# Editing a nanobody against a BolA-superfamily protein

The surface covered by this nanobody combined a helical face with the exposed edge of a beta sheet and its neighbouring loops. It belonged to a putative transcriptional regulator of the BolA superfamily from Gammaproteobacteria, and the sequence used may be just one domain. All structures and binding effects here were computed, and would need experiments to confirm them.

Target: MIEDIKNRLSEHFPDSDITVQGEGSHYDLQVISSAFDGVRPVKRQQMVYAAINDWIRDGALHAVNIKAISPSE

Starting nanobody: EVQLVESGGGLVQAGDSLRLSCTASGRTISNYAVAWFRQAPGKEREFVSVIRPDLGITDYADSVRGRFSISADSAKNTVYLQMNSLKPEDTAVYYCAVNLNEDSIIAKYEKDYDHWGQGTQVTVSS

Folding the sequences together gives this model.
């Protein structure tokens, strides 16, 4: 599952540094991307969530933490 | 400290609707995951629904999807659970809980939740 999440996030944020940690259905996601430059923290979380919301809805992911970081900040 | 108070429980007949309220004090909860759990007699407490109000993100247990709707009124620091088409198997004590981790956008496990209300009884007669 970690590789699947990493691949999905890479497709949505192609110039990003992605760290995925977790086990079972609990995951911590960190995405460092210039796509977040000037973007409010809530909107950044929405952008990352949009990439994986189908897995959350399907019950594959039960607990998700998101850190979305701008490399210039 | 944050405190959660549930209300709106009661005795109804199958097919009826109820709306539960969870009002928070001591802290604004719009930027945290807030969930409803329920516990039927003799069973483990189970996840019902979650909302992250500031993100507009919601989710539901399969057993209630399509019948229950979770919403928030951030001005009132309150989360609601609208329960439609109630069934006897929905009979339980319903608990509101908040996860005080801003990074958490979805959490469906009891252990993810820091503060809990005292619960409100919902009884659905056949």
């Amino acid at each position: 599952m970690i590789e699947d999440i990493k691949n999905r996030l890479s497709e949505h944020f192609p110039d990003s540094d992605i760290t995925v940690q977790g086990e079972g259905s609990h995951y911590d996601l960190q995405v460092i991307s210039s796509a977040f430059d000037g973007v409010r923290p809530v909107k950044r979380q929405q952008m990352v969530y949009a990439a994986i919301n189908d897995w959350i809805r399907d019950g594959a992911l039960h607990a998700v933490n998101i850190k979305a970081i701008s490399p210039s900040e | 400290e944050v405190q959660l108070v549930e209300s709106g429980g009661g005795l109804v007949q199958a097919g009826d609707s109820l709306r539960l309220s969870c009002t928070a004090s001591g802290r604004t909860i719009s930027n945290y995951a807030v969930a409803w759990f329920r516990q039927a007699p003799g069973k483990e407490r189970e996840f019902v629904s979650v909302i992250r109000p500031d993100l507009g993100i919601t989710d539901y247990a399969d057993s209630v999807r399509g019948r229950f709707s979770i919403s928030a009124d951030s001005a009132k620091n309150t989360v609601y659970l609208q329960m439609n088409s109630l069934k006897p198997e929905d009979t339980a004590v319903y608990y509101c809980a908040v996860n005080l981790n801003e990074d958490s956008i979805i959490a469906k496990y009891e252990k993810d939740y820091d503060h809990w209300g005292q619960g409100t009884q919902v009884t659905v007669s056949s």

Numbering runs sequentially along each chain, with no antibody scheme. In the starting model, the binder's CDR2 lay on the target's helix at Val42, Gln45, Gln46 and Tyr49, while CDR3 made backbone hydrogen bonds with the target's His62, Val64 and Ile66. Each mutant was made from, and compared with, the best design so far, called the working design.

Mutant 1. Changing serine 104 to threonine in CDR3 was expected to help. Serine had only grazed the target's Val64 and Asn65, whereas threonine hydrogen-bonded to Asn65. Threonine keeps the hydroxyl and adds a branch that favours extended backbones, which plausibly suited a segment paired with a strand. The binder's Tyr109 lost its packing on the target's Ala63, but this became the working design.

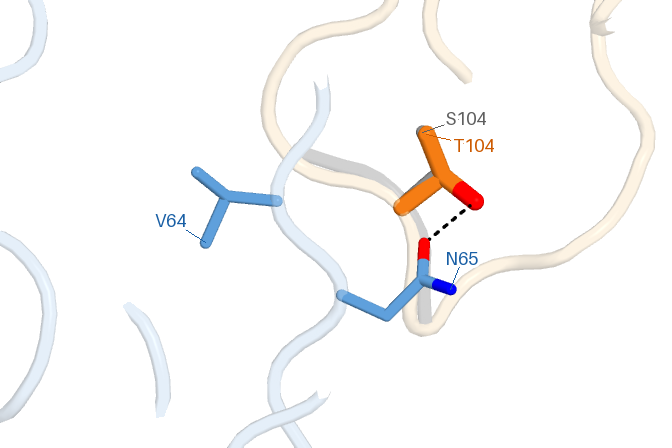
Serine 104 to threonine beside the target's Val64 and Asn65, with the old side chain gray, the new one orange and target residues blue. These views use one predicted model apiece and draw its polar contacts as dashes; only those that persist from model to model count as bonds in the text.

Mutant 2. Arginine 52 to histidine in CDR2, with isoleucine 106 to leucine in CDR3, was expected to make little difference. The shorter histidine lost arginine's hydrogen bond to the target's Gln45. Leucine, like isoleucine, packed on the target's Ile56 and kept the backbone bond to Val64. The arginine bond seemed dispensable in this pairing, but neither edit was kept.

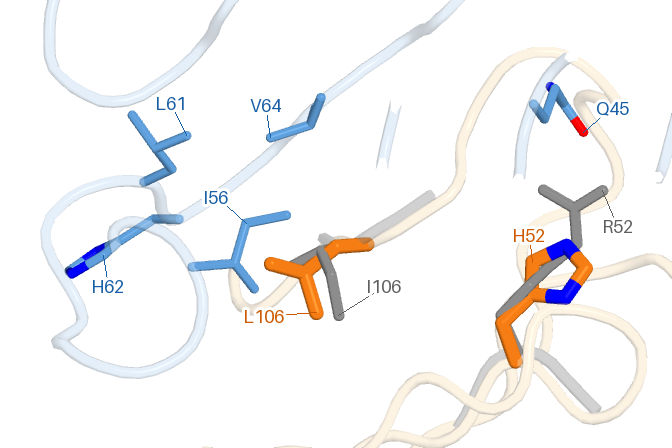
Arginine 52 to histidine and isoleucine 106 to leucine, with the target's Gln45, Ile56 and Val64.

Mutant 3. No real change was expected from tyrosine 109 to glutamine in CDR3, and it was set aside. Tyrosine had packed on and hydrogen-bonded to the target's His62, which glutamine scarcely reached. Those ring contacts apparently contributed little overall.

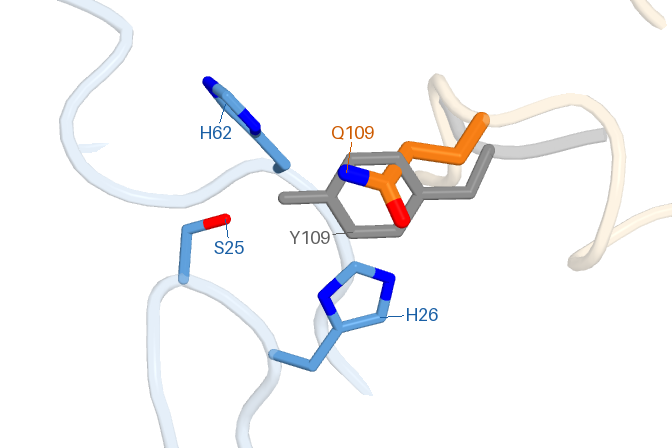
Tyrosine 109 to glutamine near the target's Ser25, His26 and His62.

Mutant 4. Two CDR3 edits, threonine 104 to valine and aspartate 112 to leucine, were together expected to hurt. Valine has threonine's shape without its hydroxyl, and the bond to the target's Asn65 disappeared. Leucine, like aspartate, only brushed the target's His26 and Ala63, while the binder's Tyr109 moved its hydrogen bond from His62 to Ser25. The missing hydroxyl was a plausible cause, though neither edit was tested alone. Both were dropped.

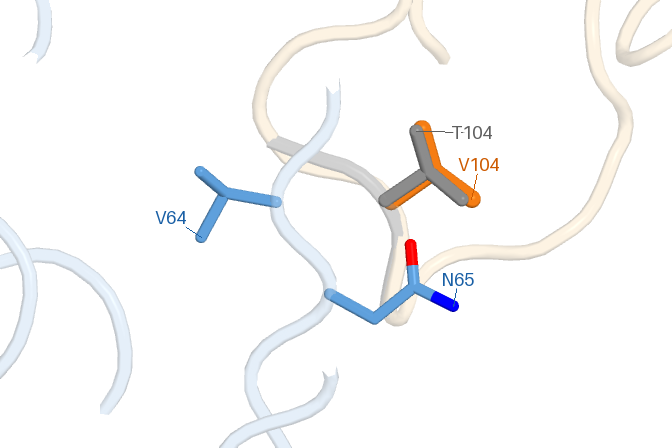
Threonine 104 to valine beside the target's Val64 and Asn65.

Mutant 5. Threonine 104 to glutamate was expected to hurt badly. In place of the complex with its bond to the target's Asn65, no reliable binding arrangement emerged. A longer, charged side chain may have fitted poorly against the strand, but there were no contacts to check this against. Threonine stayed.

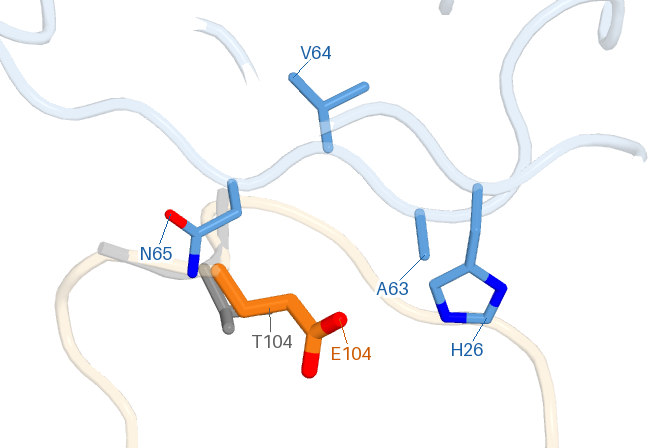
Threonine 104 to glutamate, with the target's His26, Ala63, Val64 and Asn65.

Mutant 6. Combining aspartate 103 to lysine with isoleucine 105 to phenylalanine in CDR3 was also expected to hurt greatly. Aspartate had formed a salt bridge with the target's Lys67, and isoleucine had packed on Gln45 and Ile66. The mutant could not be placed with confidence and was discarded. Charge repulsion, an oversized ring or both could have been responsible.

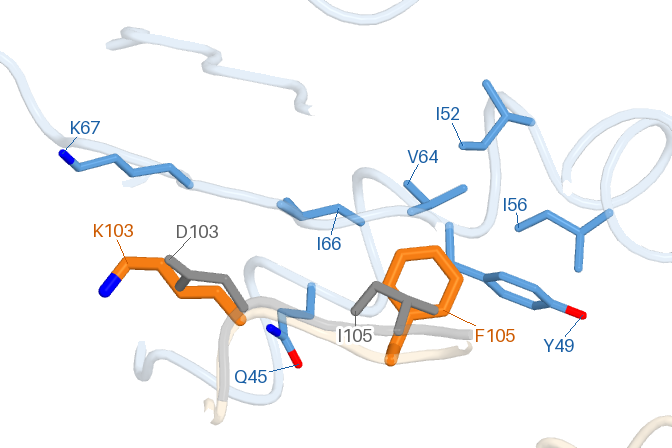
Aspartate 103 to lysine and isoleucine 105 to phenylalanine, with the target's Gln45, Tyr49, Val64, Ile66 and Lys67.

Mutant 7. In CDR2, arginine 52 to isoleucine plus leucine 55 to isoleucine was expected to do serious harm. Arginine had bonded to the target's Gln45, and leucine had rested on Val42, Gln45 and Gln46. No dependable complex remained. Since mutant 2 tolerated losing the arginine bond, the new branching near the backbone may have mattered more, at either position. The pair was dropped.

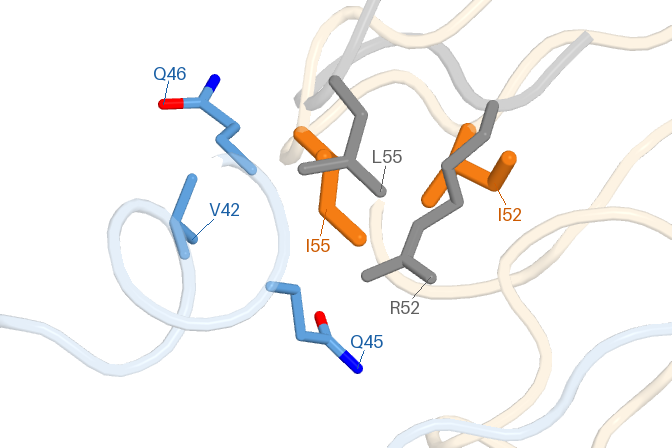
Arginine 52 and leucine 55 each changed to isoleucine, with the target's Val42, Gln45 and Gln46.

Mutant 8. Leucine 55 to phenylalanine was expected to hurt. The ring kept leucine's contacts with the target's Val42, Gln45 and Gln46 and reached Tyr49 as well. The contacts therefore did not explain the loss, though a rigid ring may have sat less comfortably on the helix. Leucine remained.

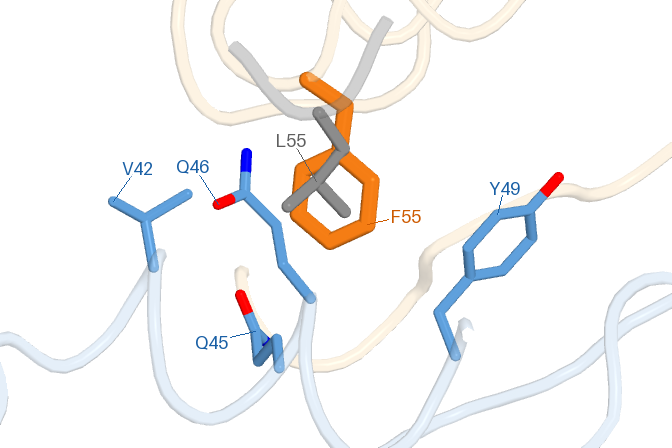
Leucine 55 to phenylalanine against the target's Val42, Gln45, Gln46 and Tyr49.

Mutant 9. Replacing tyrosine 109 with proline was expected to help. Proline gave up the hydrogen bond to the target's His62 but packed on both His62 and His26, and the binder's Leu55 gained a backbone hydrogen bond to the target's Gln46. As glutamine had been neutral here, the gain may have come from proline's compact ring or its stiffening of CDR3. This became the working design.

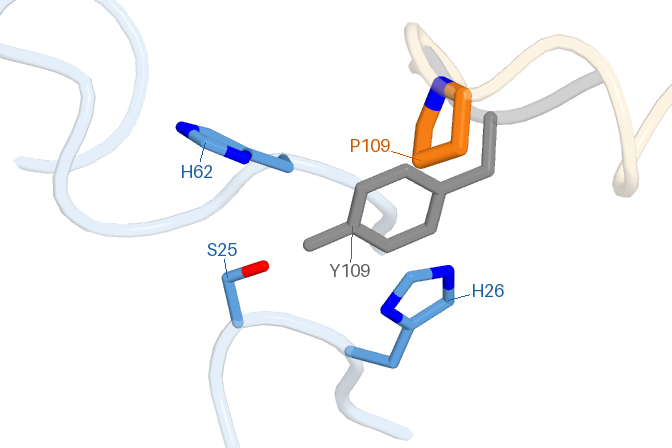
Tyrosine 109 to proline near the target's Ser25, His26 and His62.

Mutant 10. Isoleucine 57 to tyrosine in CDR2 was expected to hurt, so it was not kept. Both side chains packed on the target's Tyr49, but the binder's Leu55 lost its backbone bond to Gln46. The larger ring may have nudged the loop away from the helix.

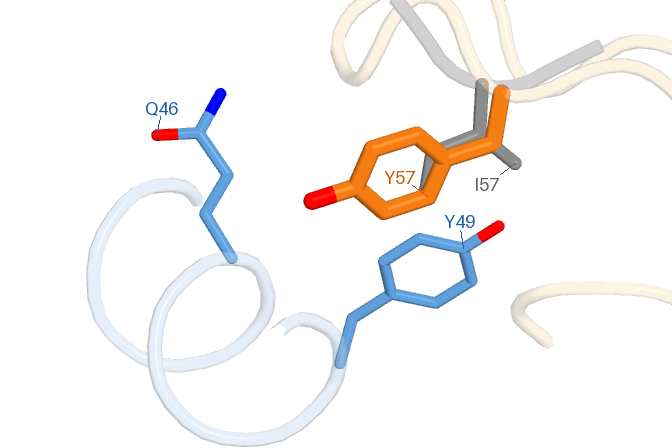
Isoleucine 57 to tyrosine beside the target's Gln46 and Tyr49.

Mutant 11. With threonine 104 to lysine, the expected effect was harmful. Lysine still hydrogen-bonded to the target's Asn65 and also packed on it, so that bond alone was not enough. A short, branched, polar residue probably suited the site better than a long charged one of either sign. Threonine was retained.

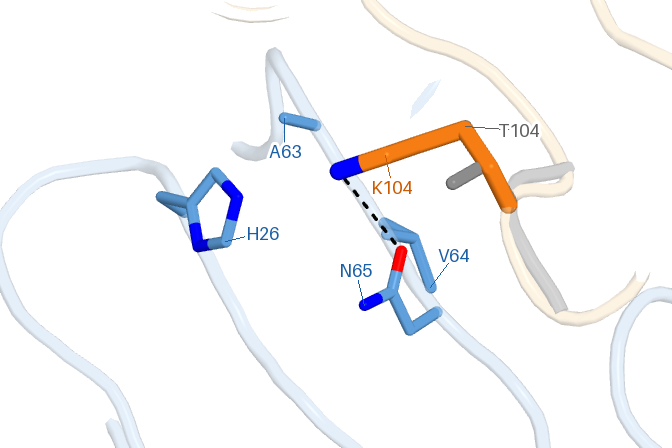
Threonine 104 to lysine, with the target's His26, Ala63, Val64 and Asn65.

Mutant 12. Isoleucine 105 to methionine was expected to hurt and was rejected. Methionine kept the backbone bond to the target's Val64 and the packing on Gln45 and Ile66, but traded contact with Tyr49 for Val64. The binder also lost the Leu55 bond to Gln46 and the Pro109 packing on His62. Isoleucine's firmer shape may have bridged helix and strand better.

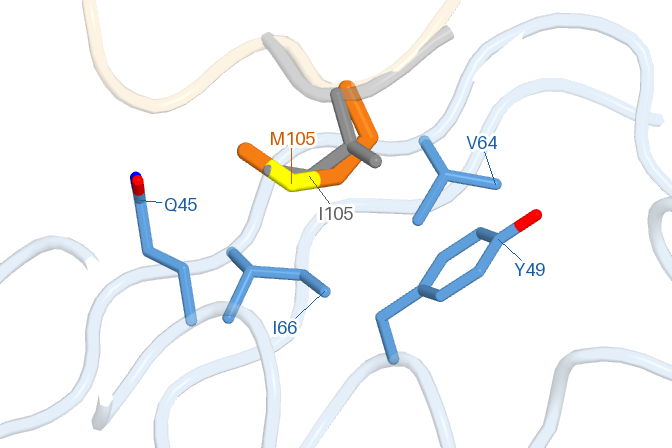
Isoleucine 105 to methionine among the target's Gln45, Tyr49, Val64 and Ile66.

Mutant 13. Alanine 33 to valine in CDR1, together with aspartate 112 to glutamate, was expected to help. Position 33 had no lasting target contact before or after. Aspartate by now hydrogen-bonded to the target's His26, and the longer glutamate kept that bond while also packing on Ala63. Extra reach could explain the gain, but so could valine supporting the loops indirectly. Both edits entered the working design.

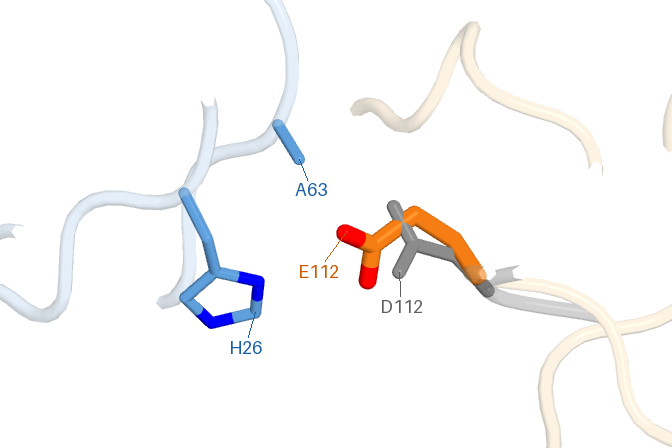
Aspartate 112 to glutamate beside the target's His26 and Ala63.

Mutant 14. Aspartate 103 to glutamate with isoleucine 106 to alanine was expected to hurt severely. Glutamate lost the salt bridge to the target's Lys67 and the packing on Asn65. Alanine still touched the target's Ile56 but no longer packed on Val64. The backbone bonds survived, suggesting that side-chain fit mattered, although the blame could not be divided. Neither edit was kept.

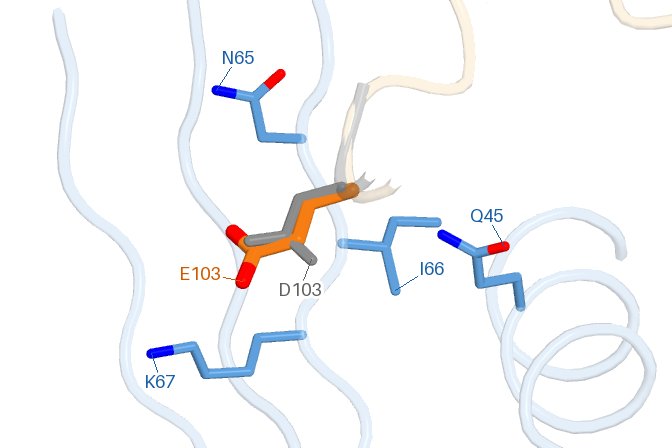
Aspartate 103 to glutamate, with the target's Gln45, Asn65, Ile66 and Lys67.

Mutant 15. Asparagine 31 to proline in CDR1 was expected neither to help nor to hurt. Neither residue held a contact with the target, which fitted the neutral result. Asparagine stayed.

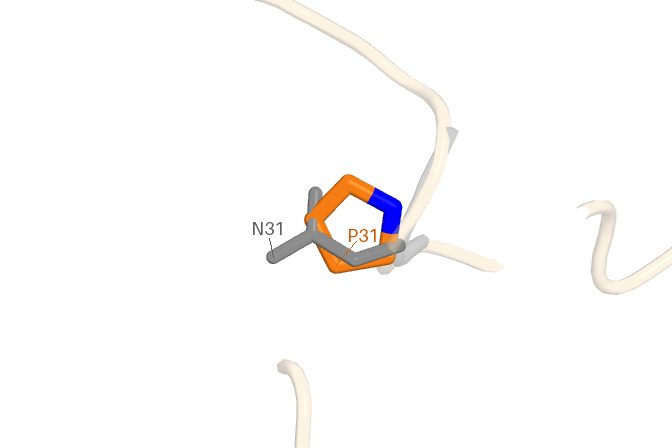
Asparagine 31 to proline, with no target residue near enough to draw.

Mutant 16. For leucine 55 to methionine, the expected effect was negligible. Methionine packed on the target's Gln45 and Gln46 but let go of Val42. A flexible chain of similar size seemed an adequate substitute, and the working design was unchanged.

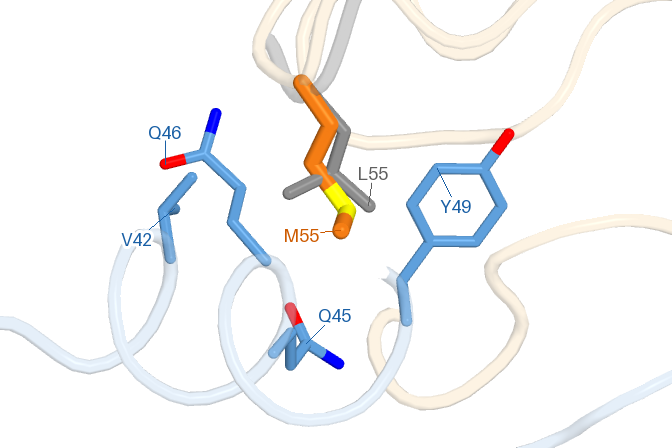
Leucine 55 to methionine, with the target's Val42, Gln45, Gln46 and Tyr49.

Mutant 17. Leucine 55 to proline was expected to hurt a great deal and was discarded. The packing on the target's Val42, Gln45 and Gln46 vanished, with nothing steady in its place. Proline is short and restricts the backbone, so it may have both removed the contact surface and distorted CDR2.

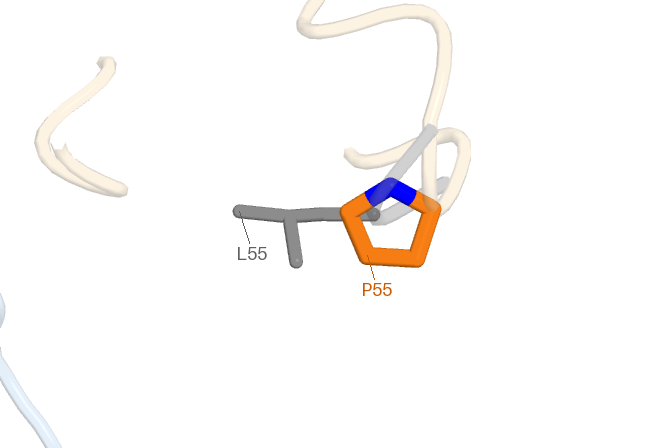
Leucine 55 to proline, with the old binder laid onto the new pose and no target residue near enough to draw.

Mutant 18. In CDR3, asparagine 101 to arginine plus glutamate 112 to threonine was expected to hurt. Arginine, like asparagine, only skimmed the target's Asn65, while threonine lost glutamate's hold on His26 and Ala63. The binder's Asp103 also lost its salt bridge and packing with the target's Lys67. Shorter reach at 112 or added positive charge at 101 could have contributed, and both edits were dropped.

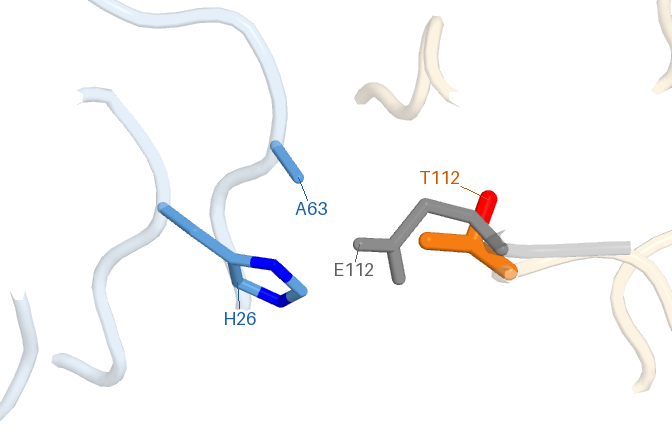
Glutamate 112 to threonine near the target's His26 and Ala63.

Mutant 19. Aspartate 103 to glycine was expected to leave binding about the same, and was not adopted. Glycine lost the salt bridge to the target's Lys67 and the side-chain packing, but kept the backbone bond to Ile66. The binder's Asn101 gained a hydrogen bond to the target's Asn65, perhaps compensating. Losing the salt bridge thus seemed insufficient to explain mutants 6 and 14.

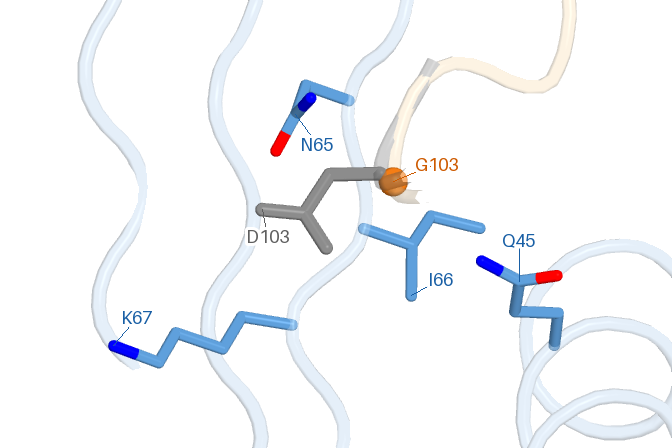
Aspartate 103 to glycine, with the target's Gln45, Asn65, Ile66 and Lys67.

The best design overall was mutant 13, carrying alanine 33 to valine, serine 104 to threonine, tyrosine 109 to proline and aspartate 112 to glutamate. It was predicted to bind far better than the start, with moderate confidence in the modelled interface.

Final nanobody: EVQLVESGGGLVQAGDSLRLSCTASGRTISNYVVAWFRQAPGKEREFVSVIRPDLGITDYADSVRGRFSISADSAKNTVYLQMNSLKPEDTAVYYCAVNLNEDTIIAKPEKEYDHWGQGTQVTVSS

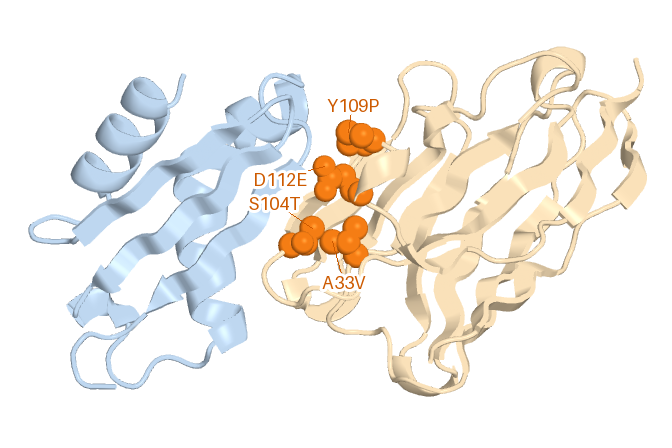
The whole final complex, with the target pale blue, the binder pale orange and side chains that differ from the start as orange spheres.

For this target, the predictions favoured a CDR3 whose backbone at 103, 105, 106 and 108 paired with the target's Ile66, Val64 and His62. Along it, they preferred short, polar threonine at 104 facing the target's Asn65, isoleucine at 105 between helix and strand, and proline at 109 against His62. With support only from paired edits, they also favoured a leucine-sized hydrophobe at 106 on the target's Ile56 and glutamate at 112 reaching His26. Position 103 accepted aspartate or glycine.

On the target's helix, the predictions favoured medium aliphatic side chains from CDR2: leucine or methionine at 55 and isoleucine at 57. The edits to avoid were aromatic rings at those positions, proline at 55, long charged residues at 104 and methionine at 105.